Designing an antibody against 5-hydroxyisourate hydrolase

The binder covers a stretch of β-strands and neighbouring loops on 5-hydroxyisourate hydrolase from perching birds (Passeriformes), reaching a helix at one edge. This surface mixes acidic and basic side chains with small nonpolar patches. Nothing here is measured experimentally: structures and binding effects alike are computational predictions.

Target sequence: MNGSLTTHVLNTATGLPAAGLVVRLAQLQEPGLQWRELAERHTDTDGRCRPLLAAGQAKAGTYKLRFETAEYWQRLGHTSFYPFVEVVFTIVDPVQKLHVPLLISPYSYTTYRGS

Starting antibody Fv: VH: EVQLVESGGGLIQPGGSLRLSCVVSGFSVGFTRMSWIRQAPGKGLEWVSVIGFYGNINYADSVKGRFTISRDSSQNTLYLQMNSLRAEDTAVYYCARDNALRPAWGQGTLVTVSS VL: DIQMTQSPSPLSASVGDRVTITCQASQDIYSYLNWYQQKPGKAPKLLIHDNDILQAGVPSRFSGSGSGTDFTFTISSLQPEDIATYYCQQYFVMKPTFGGGTKVEIK

Folding the sequences together gives this model.
């Protein structure tokens, strides 16, 4: 049974998905505590990456999603307080689904563990 | 305005070395994946090397051990150090922003390796 | 590495013909595929990203379709200015590789 790692970016200023937003996935390497880049994606018209990783590629470990939110806002003509958003999380059981969404406005963001 | 300008190409004998430079404007060389791609006369495009956002580096098998990619964010420049050059390295070398949504290419610099 | 196999190469067609170029990936790349056009002496120009999304300013006679491992690029009615070499490129993994190219000529 293959797990999945997914994200979804919503623009709360418009109430619509954030399309064309660059999302980078990296895994923390041990020893050395360096990030190894696994994927560079962008969100589609629904604000999603389909997929972030190939099916079955997620392993237990510490991961980081980096969302290039300032570049996104700049293309829309807005200045954001945040130059980017990074969400660091742990995958314990790689066969389960893990959803890490991001809600953004120019001066706020929210993330949570979804389903 | 995005521009990538390659330089450093020329005629060199087999076994020699050249250093290619790519001066970038309109974006930071350190904020995106950057690639070298080459094209031998009359042949197709071949990626040569890539440096990712987190500094992770990959090479084509044909150049591994002989070529070194690097970047200098203070000068906004991407480099390719080419050592132990061979006749089959003769090509136009392109510097590229390897961004799925907004790729950008330079005009290329010619490297000719012959006796 | 992901190998990208393009066919046909080369291709000759008449003005007004429908031209079809295929690209096959050695593994599932989902829809993470670009199509480039390269004219002699010029850098490649992106026409289609994400398999089927046209870049701004690209004529509607160009299209892409497929998914997974099998992809198709189509010129619905070949024009003289479409003489070029066309390349597919996958960007699903950090080693972005190209197909071998298809040179399109007017016969």
């Amino acid at each position: 049974m293959n797990g999945s790692l997914t994200t979804h970016v919503l623009n709360t200023a418009t109430g619509l998905p954030a399309a064309g937003l660059v999302v980078r996935l990296a895994q923390l390497q041990e020893p050395g505590l360096q990030w190894r880049e696994l994927a560079e994606r962008h969100t589609d018209t629904d604000g999603r990456c389909r997929p972030l990783l190939a099916a079955g590629q997620a392993k237990a470990g510490t991961y980081k999603l980096r969302f290039e939110t300032a570049e996104y806002w700049q293309r829309l003509g807005h200045t954001s307080f945040y130059p980017f958003v990074e969400v660091v999380f742990t995958i314990v059981d790689p066969v389960q689904k893990l959803h890490v969404p991001l809600l953004i406005s120019p001066y706020s963001y929210t993330t949570y563990r979804g389903s | 305005e995005v521009q990538l300008v390659e330089s450093g190409g020329g005629l060199i004998q087999p076994g020699g070395s050249l250093r290619l430079s790519c001066v970038v404007s309109g974006f930071s060389v350190g904020f995106t994946r950057m690639s070298w791609i080459r094209q031998a006369p009359g042949k197709g495009l071949e990626w040569v090397s890539v440096i990712g956002f987190y500094g992770n580096i990959n090479y084509a098998d044909s150049v591994k051990g002989r070529f070194t990619i690097s970047r200098d964010s203070s000068q906004n420049t991407l480099y390719l150090q080419m050592n132990s050059l061979r006749a089959e390295d003769t090509a136009v070398y392109y510097c590229a922003r390897d961004n799925a949504l907004r790729p950008a290419w330079g005009q290329g610099t010619l490297v000719t390796v012959s006796s | 590495d992901i190998q990208m196999t393009q066919s046909p190469s080369p291709l000759s067609a008449s003005v007004g013909d429908r031209v079809t170029i295929t690209c096959q990936a050695s593994q599932d790349i989902y829809s993470y595929l670009n199509w480039y056009q390269q004219k002699p002496g010029k850098a490649p120009k992106l026409l289609i990203h994400d398999n089927d999304i046209l870049q701004a300013g690209v004529p509607s006679r160009f299209s892409g379709s497929g998914s997974g491992t099998d992809f198709t690029f189509t010129i619905s009615s070949l024009q003289p200015e479409d003489i070029a070499t066309y390349y597919c490129q996958q960007y699903f993994v950090m080693k972005p590789t190209f197909g071998g190219g298809t040179k399109v000529e007017i016969k």

Residues are numbered sequentially along each chain, without a standard antibody scheme. Each mutant is built on and compared with the current lead, the best design so far.

1. Is the heavy-chain Y54E mutant a weaker or stronger partner for the target? Stronger, the prediction says. In CDR-H2, the tyrosine lies against target A26, W35, E37 and K64. Glutamate lets go of A26 but adds a salt bridge to K64 and a backbone hydrogen bond to E37. The charge pairing probably outweighs having the target's acidic E86 nearby. This mutant becomes the current lead.

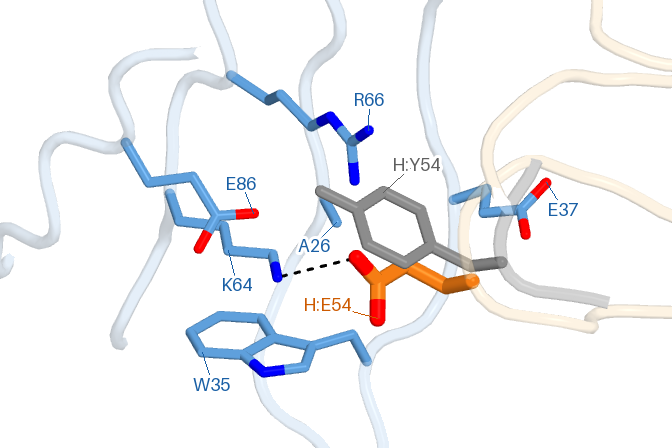
Heavy-chain Y54E near target W35, E37, K64 and E86, with the old side chain gray, the new one orange and target residues blue. Throughout, dashed lines are the polar contacts of just the one model drawn; only those that persist from model to model count as bonds in the text.

2. Is binding gained or reduced with heavy-chain N99H and A100H? Neither; predicted binding is about the same. In CDR-H3, H99 only grazes the target, as asparagine did. H100 keeps alanine's packing on target E40 and R41 and adds hydrogen bonds to E40 and H42. Heavy-chain T32 loses its bond to target R24, which may offset these additions.

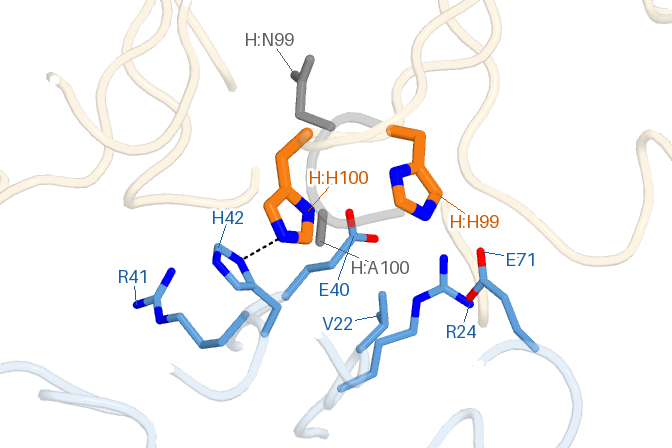
Heavy-chain N99H and A100H beside target V22, E40, R41 and H42.

3. Does light-chain F92W push affinity up or down? In neither direction, by the prediction. Both CDR-L3 aromatics pack on target R41 and A54 and hydrogen-bond to R41 through their backbone. The larger tryptophan also reaches target P51 and L53, but this brings no clear benefit here, and the lead stays.

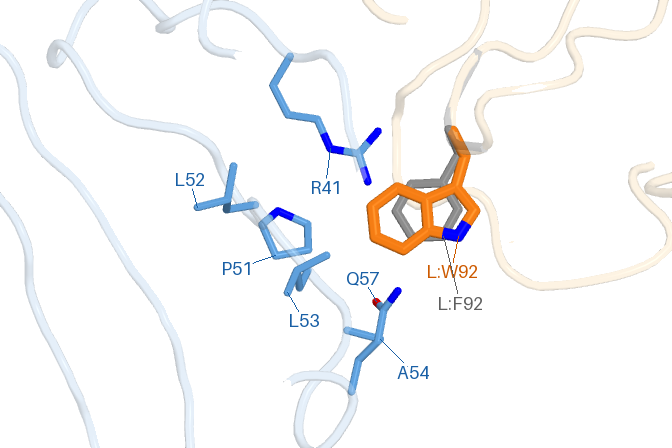
Light-chain F92W with target R41, P51, L53 and A54.

4. Which way does binding move with heavy-chain R33S and G52Y? Downward: predicted binding deteriorates sharply. R33 in CDR-H1 forms a salt bridge with target E40, which the short, neutral serine cannot replace. Y52 in CDR-H2 packs on target E37, which glycine hardly reaches, and the binder shifts position. The lost bridge is a plausible cause, though the two mutations are not separated.

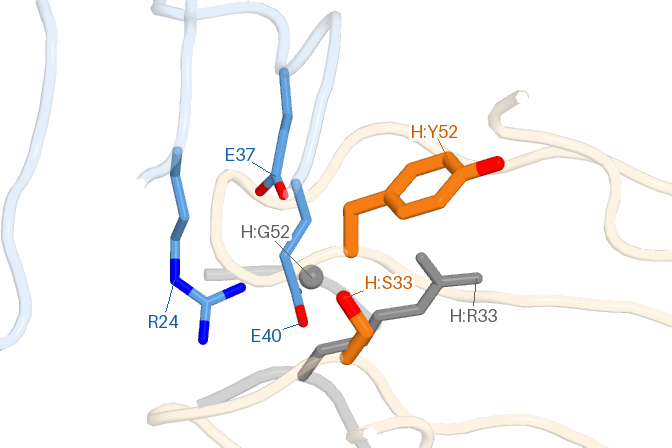
Heavy-chain R33S and G52Y near target R24, E37 and E40.

5. Do heavy-chain R33S and N56F make a weaker or stronger partner? Far weaker, as modelled. The bridge to target E40 disappears again. In CDR-H2, F56 packs on target R36 and E37 but gives up asparagine's hydrogen bonds to the backbone of W35 and E37. Two large losses sharing R33S suggest that the arginine matters.

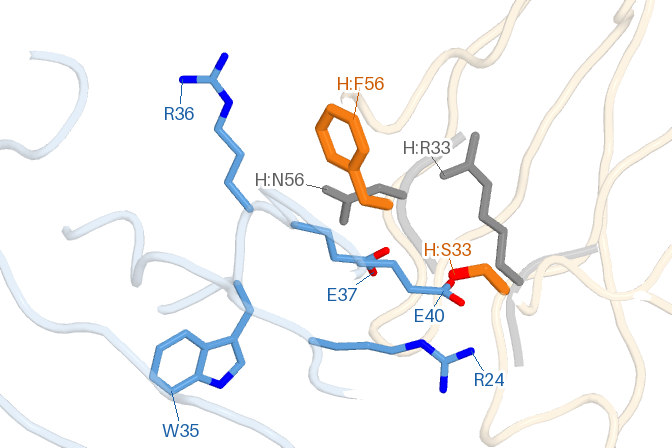
Heavy-chain R33S and N56F with target W35, R36, E37 and E40.

6. Is binding gained or reduced with heavy-chain A100E? Greatly reduced, in the prediction. Alanine fits against target E40 and R41. Glutamate adds hydrogen bonds to E40 and H42, but light-chain Y30 and Y32 stop packing on target P51, and light-chain F92 loses its bond to R41. Since histidine was tolerated here, the trouble may be negative charge near target E40 more than size.

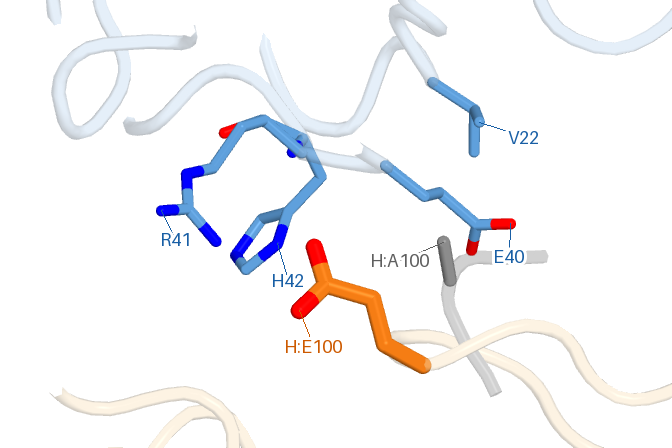
Heavy-chain A100E among target E40, R41 and H42.

7. Would you expect light-chain Y30D and F92E to push affinity up or down? Down, by the computation. D30 in CDR-L1 forms a salt bridge with target R50, and E92 another with R41. However, the aromatic packing on target R41, P51 and A54 goes, and light-chain Y32 loses its hold on P51. This patch seems to prefer broad rings to exposed charge pairs.

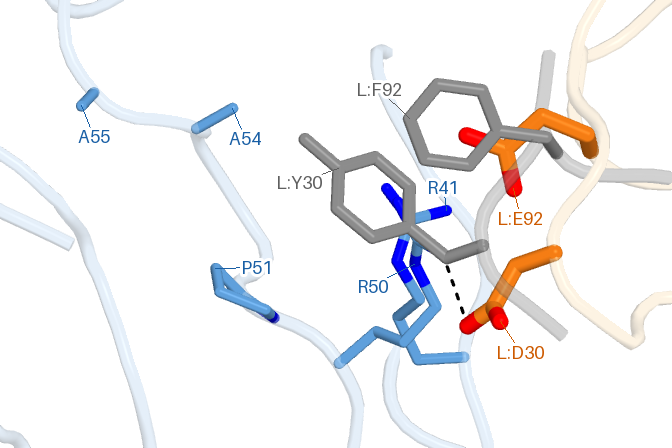
Light-chain Y30D and F92E near target R41, R50, P51 and A54.

8. In which direction does heavy-chain N99H alone move binding? There is no clear predicted change. Asparagine only brushes target E40, whereas histidine packs on target V22 and hydrogen-bonds to E71. The contacts do not explain why this brings no gain, and the lead is kept.

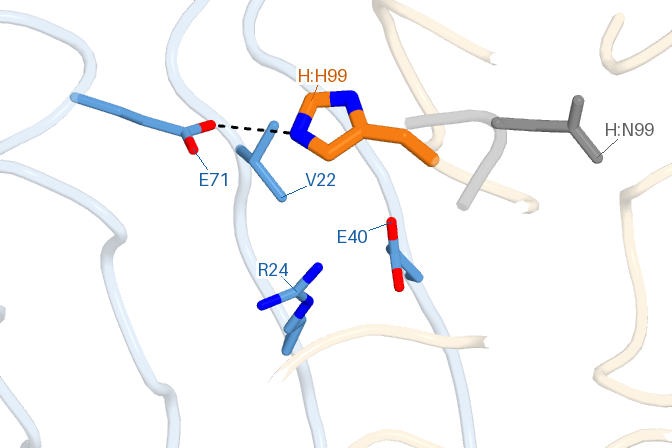
Heavy-chain N99H with target V22, E40 and E71.

9. Is the heavy-chain F53D and A100V mutant a weaker or stronger partner? Much weaker, the prediction indicates. F53 in CDR-H2 packs on target R24 and E37 and bonds to E37 through its backbone. Aspartate trades this for a salt bridge to R24, close to the like charge of target E68. V100 packs on target H42 instead of E40 and R41, and the binder shifts. Either mutation could be responsible.

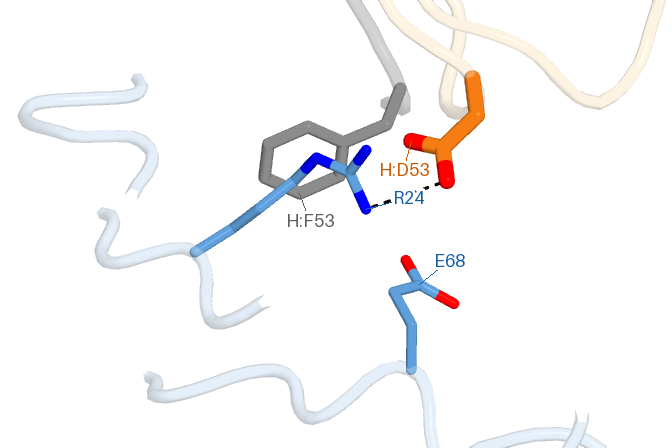
Heavy-chain F53D near target R24 and E68, with the old binder laid onto the new pose.

10. Is binding gained or reduced with heavy-chain G52Y and light-chain F92W? Gained, as predicted. Y52 adds packing on target E37, and W92 again extends to target P51 and L53. Heavy-chain F53, E54 and N56 pick up target R66, A26 and R36 respectively, though some hydrogen bonds are lost. F92W alone changed little, so the gain probably needs Y52, alone or in combination. This also points to R33S as the problem in mutant 4. Both mutations enter the current lead.

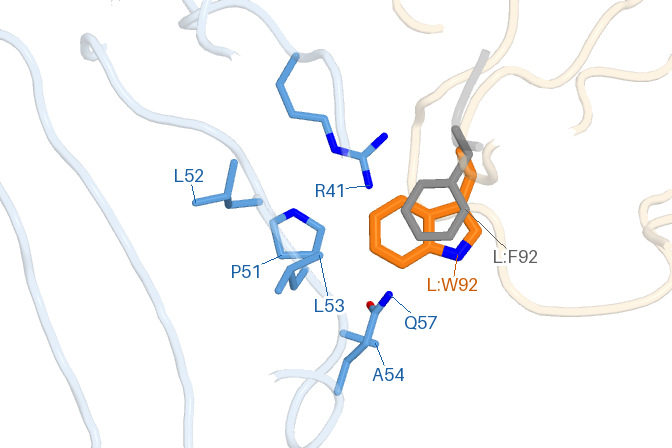
Light-chain F92W beside target R41, P51, L53 and A54.

11. Do heavy-chain F53G and light-chain Y32F push affinity up or down? Far down in the prediction, which finds no reliable bound arrangement. Glycine removes the ring that rests on target R24 and R66. In CDR-L1, Y32 packs on target R41, R50 and P51, and phenylalanine lacks the hydroxyl that presumably bonds to the P51 backbone. Either loss could matter, and the new contacts cannot be read.

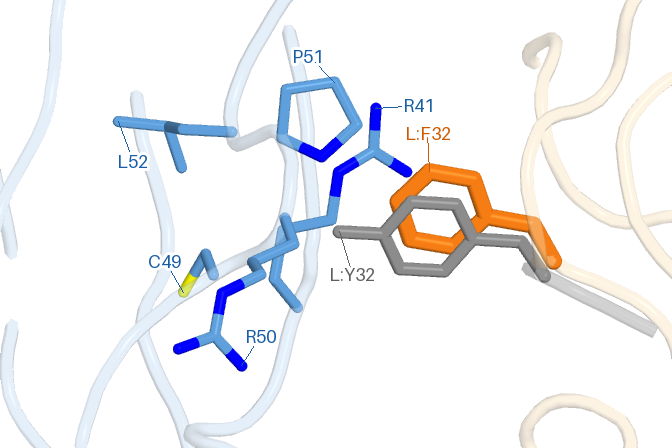
Light-chain Y32F near target R41, R50 and P51, with the mutant laid onto the earlier design's pose.

12. Which way does binding go with light-chain Y32F and W92F? Steeply downward, as computed, and again the binder cannot be placed with confidence. W92F removes the ring that reaches target P51 and L53, but restores a residue that served earlier leads. Suspicion therefore falls on Y32F and its missing hydroxyl, although it is not tested alone.

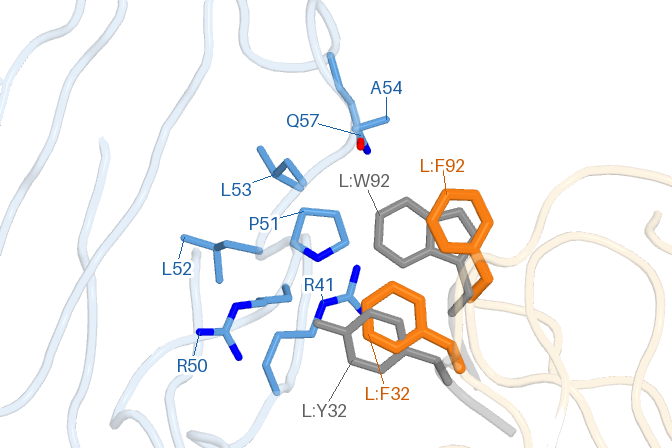
Light-chain Y32F and W92F near target R41, R50, P51 and L53, with the mutant laid onto the earlier design's pose.

13. Do heavy-chain F31L and Y52D give a weaker or stronger partner? A weaker one, in the model. Position 31 in CDR-H1 makes little contact with either side chain. D52 still packs on target E37 but sets acid against acid, and heavy-chain E54 and N56 lose their hydrogen bonds to E37. Repulsion is the likely explanation.

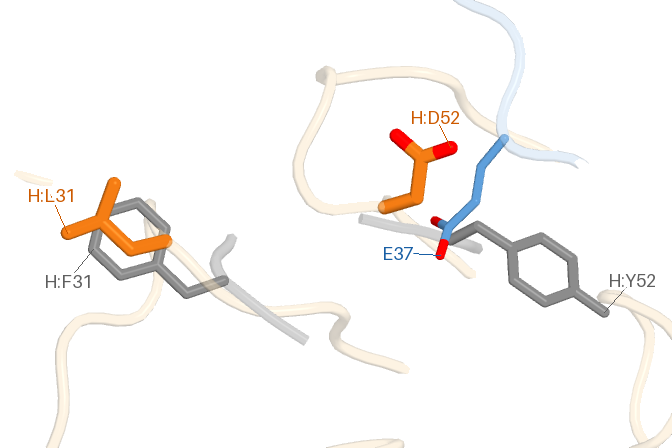
Heavy-chain F31L and Y52D, with target E37.

14. Is binding gained or reduced with heavy-chain L101S and light-chain M94K? Heavily reduced, according to the prediction. L101 in CDR-H3 covers target G20 and H42, while serine keeps only H42. M94 in CDR-L3 packs on target E37 and L38. Lysine bonds to the E37 backbone but leaves L38 and brings positive charge near target R36. Lost nonpolar packing and repulsion may both contribute.

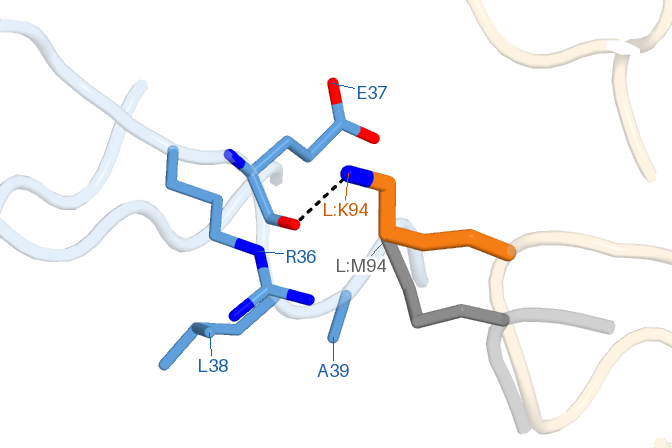
Light-chain M94K beside target R36, E37 and L38.

15. Would heavy-chain F53L and light-chain Y30K push affinity up or down? Well down, the computation suggests. L53 keeps phenylalanine's contacts with target R24, R66 and E37, though a branched chain may cover arginines less well than a flat ring. K30 gives up tyrosine's packing on target P51, and light-chain W92 comes away from target R41. The blame cannot be divided.

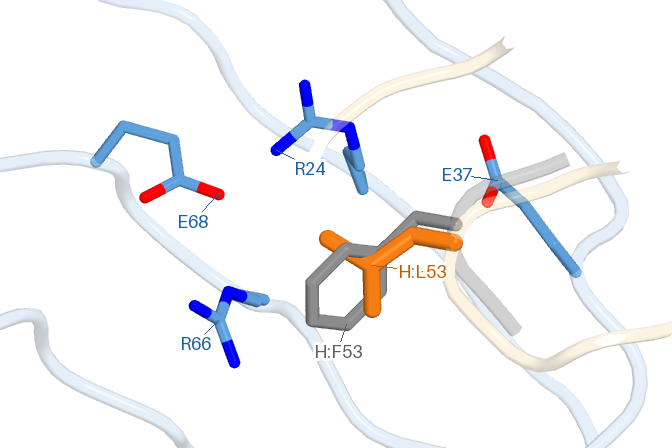
Heavy-chain F53L with target R24, E37, R66 and E68.

16. In which direction do heavy-chain F53Y and light-chain Y91N move binding? Neither way, as modelled. Y53 keeps the ring against target R24 and R66 and adds a hydrogen bond to R66. In CDR-L3, Y91 has only slight contact with target R41 and H42, and N91 makes a backbone hydrogen bond to R41. Preserving the main packing may explain the tolerance. The lead is unchanged.

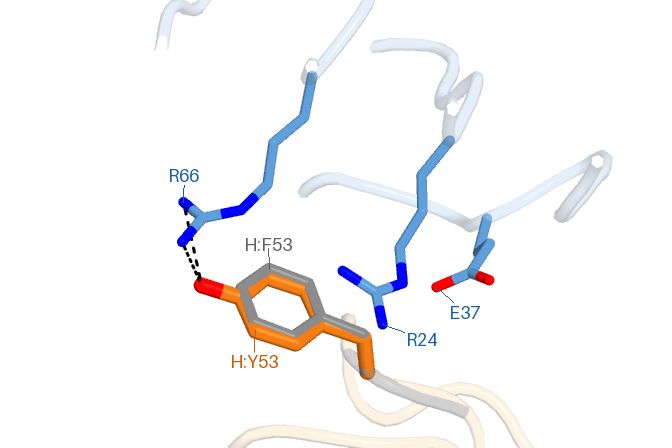
Heavy-chain F53Y with target R24, E37 and R66.

17. Is the heavy-chain N56P and light-chain Y32V mutant a weaker or stronger partner? Weaker, by prediction. Proline still packs on target R36 and E37 but cannot donate a hydrogen bond to the E37 backbone, and heavy-chain E54 loses much of its packing. V32 touches only target R50, giving up R41 and P51. The drop is smaller than in the Y32F mutants, so the missing hydroxyl cannot fully explain those.

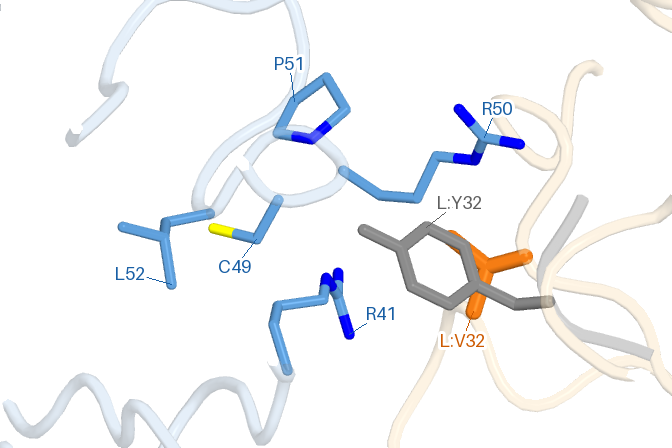
Light-chain Y32V near target R41, R50 and P51.

18. Is binding gained or reduced with heavy-chain T32W and Y52H? Gained, in the prediction. T32 in CDR-H1 scarcely reaches target R24, whereas tryptophan packs on target V22 and E71. H52 keeps a ring against target E37. Heavy-chain F31 now packs on target E68 and E71, and heavy-chain R102 bonds to the target's G20 backbone. The added coverage suggests that W32 helps, though it is not isolated. This mutant becomes the current lead.

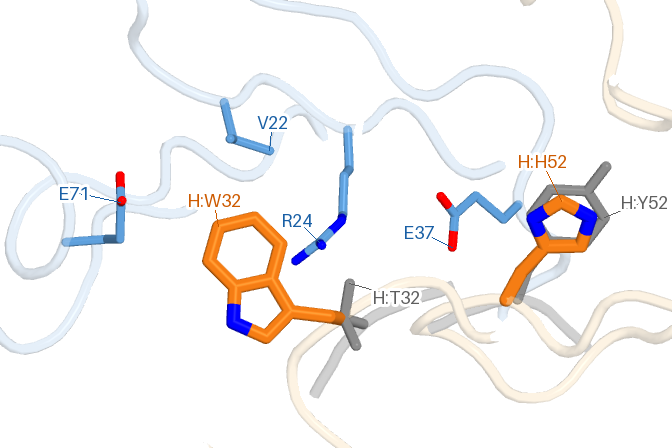
Heavy-chain T32W and Y52H with target V22, R24, E37 and E71.

Mutant 18 is the best design overall, carrying heavy-chain T32W, G52H and Y54E and light-chain F92W. It is predicted to bind far better than the start, with a confidently modelled interface.

Final sequence: VH: EVQLVESGGGLIQPGGSLRLSCVVSGFSVGFWRMSWIRQAPGKGLEWVSVIHFEGNINYADSVKGRFTISRDSSQNTLYLQMNSLRAEDTAVYYCARDNALRPAWGQGTLVTVSS VL: DIQMTQSPSPLSASVGDRVTITCQASQDIYSYLNWYQQKPGKAPKLLIHDNDILQAGVPSRFSGSGSGTDFTFTISSLQPEDIATYYCQQYWVMKPTFGGGTKVEIK

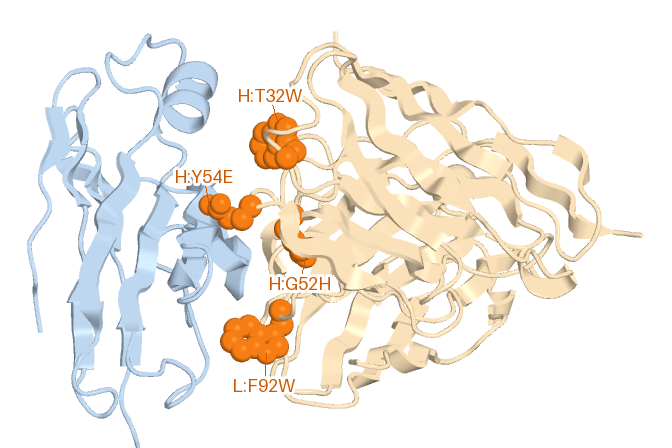
The final complex, with the target pale blue, the binder pale orange and side chains that differ from the start as orange spheres.

What does this target want from a binder? The predictions favor charge at particular sites: glutamate at heavy-chain 54 for target K64, and arginine at heavy-chain 33 for target E40. Heavy-chain R102 also pairs with target E71, though it is never varied.

Elsewhere they favor rings. On the heavy chain, these are tryptophan at 32 over target V22 and E71, histidine or tyrosine at 52 against E37, and phenylalanine or tyrosine at 53 on R24 and R66. On the light chain, tyrosines at 30 and 32 and an aromatic at 92 cover the target's R41 and its loop from R50 to A54. The predictions also favor keeping heavy-chain N56 for backbone hydrogen bonding, and heavy-chain L101 and light-chain M94 for nonpolar packing. Most of this evidence comes from paired mutations, so single assignments remain inferences.

The predictions disfavor acids near target E37 and E40 at heavy-chain 52 and 100, lysine near target R36, and charged replacements for the rings at heavy-chain 53 or light-chain 30 and 92. A new salt bridge or hydrogen bond is not enough in itself to improve predicted binding, especially when the packing around it is lost.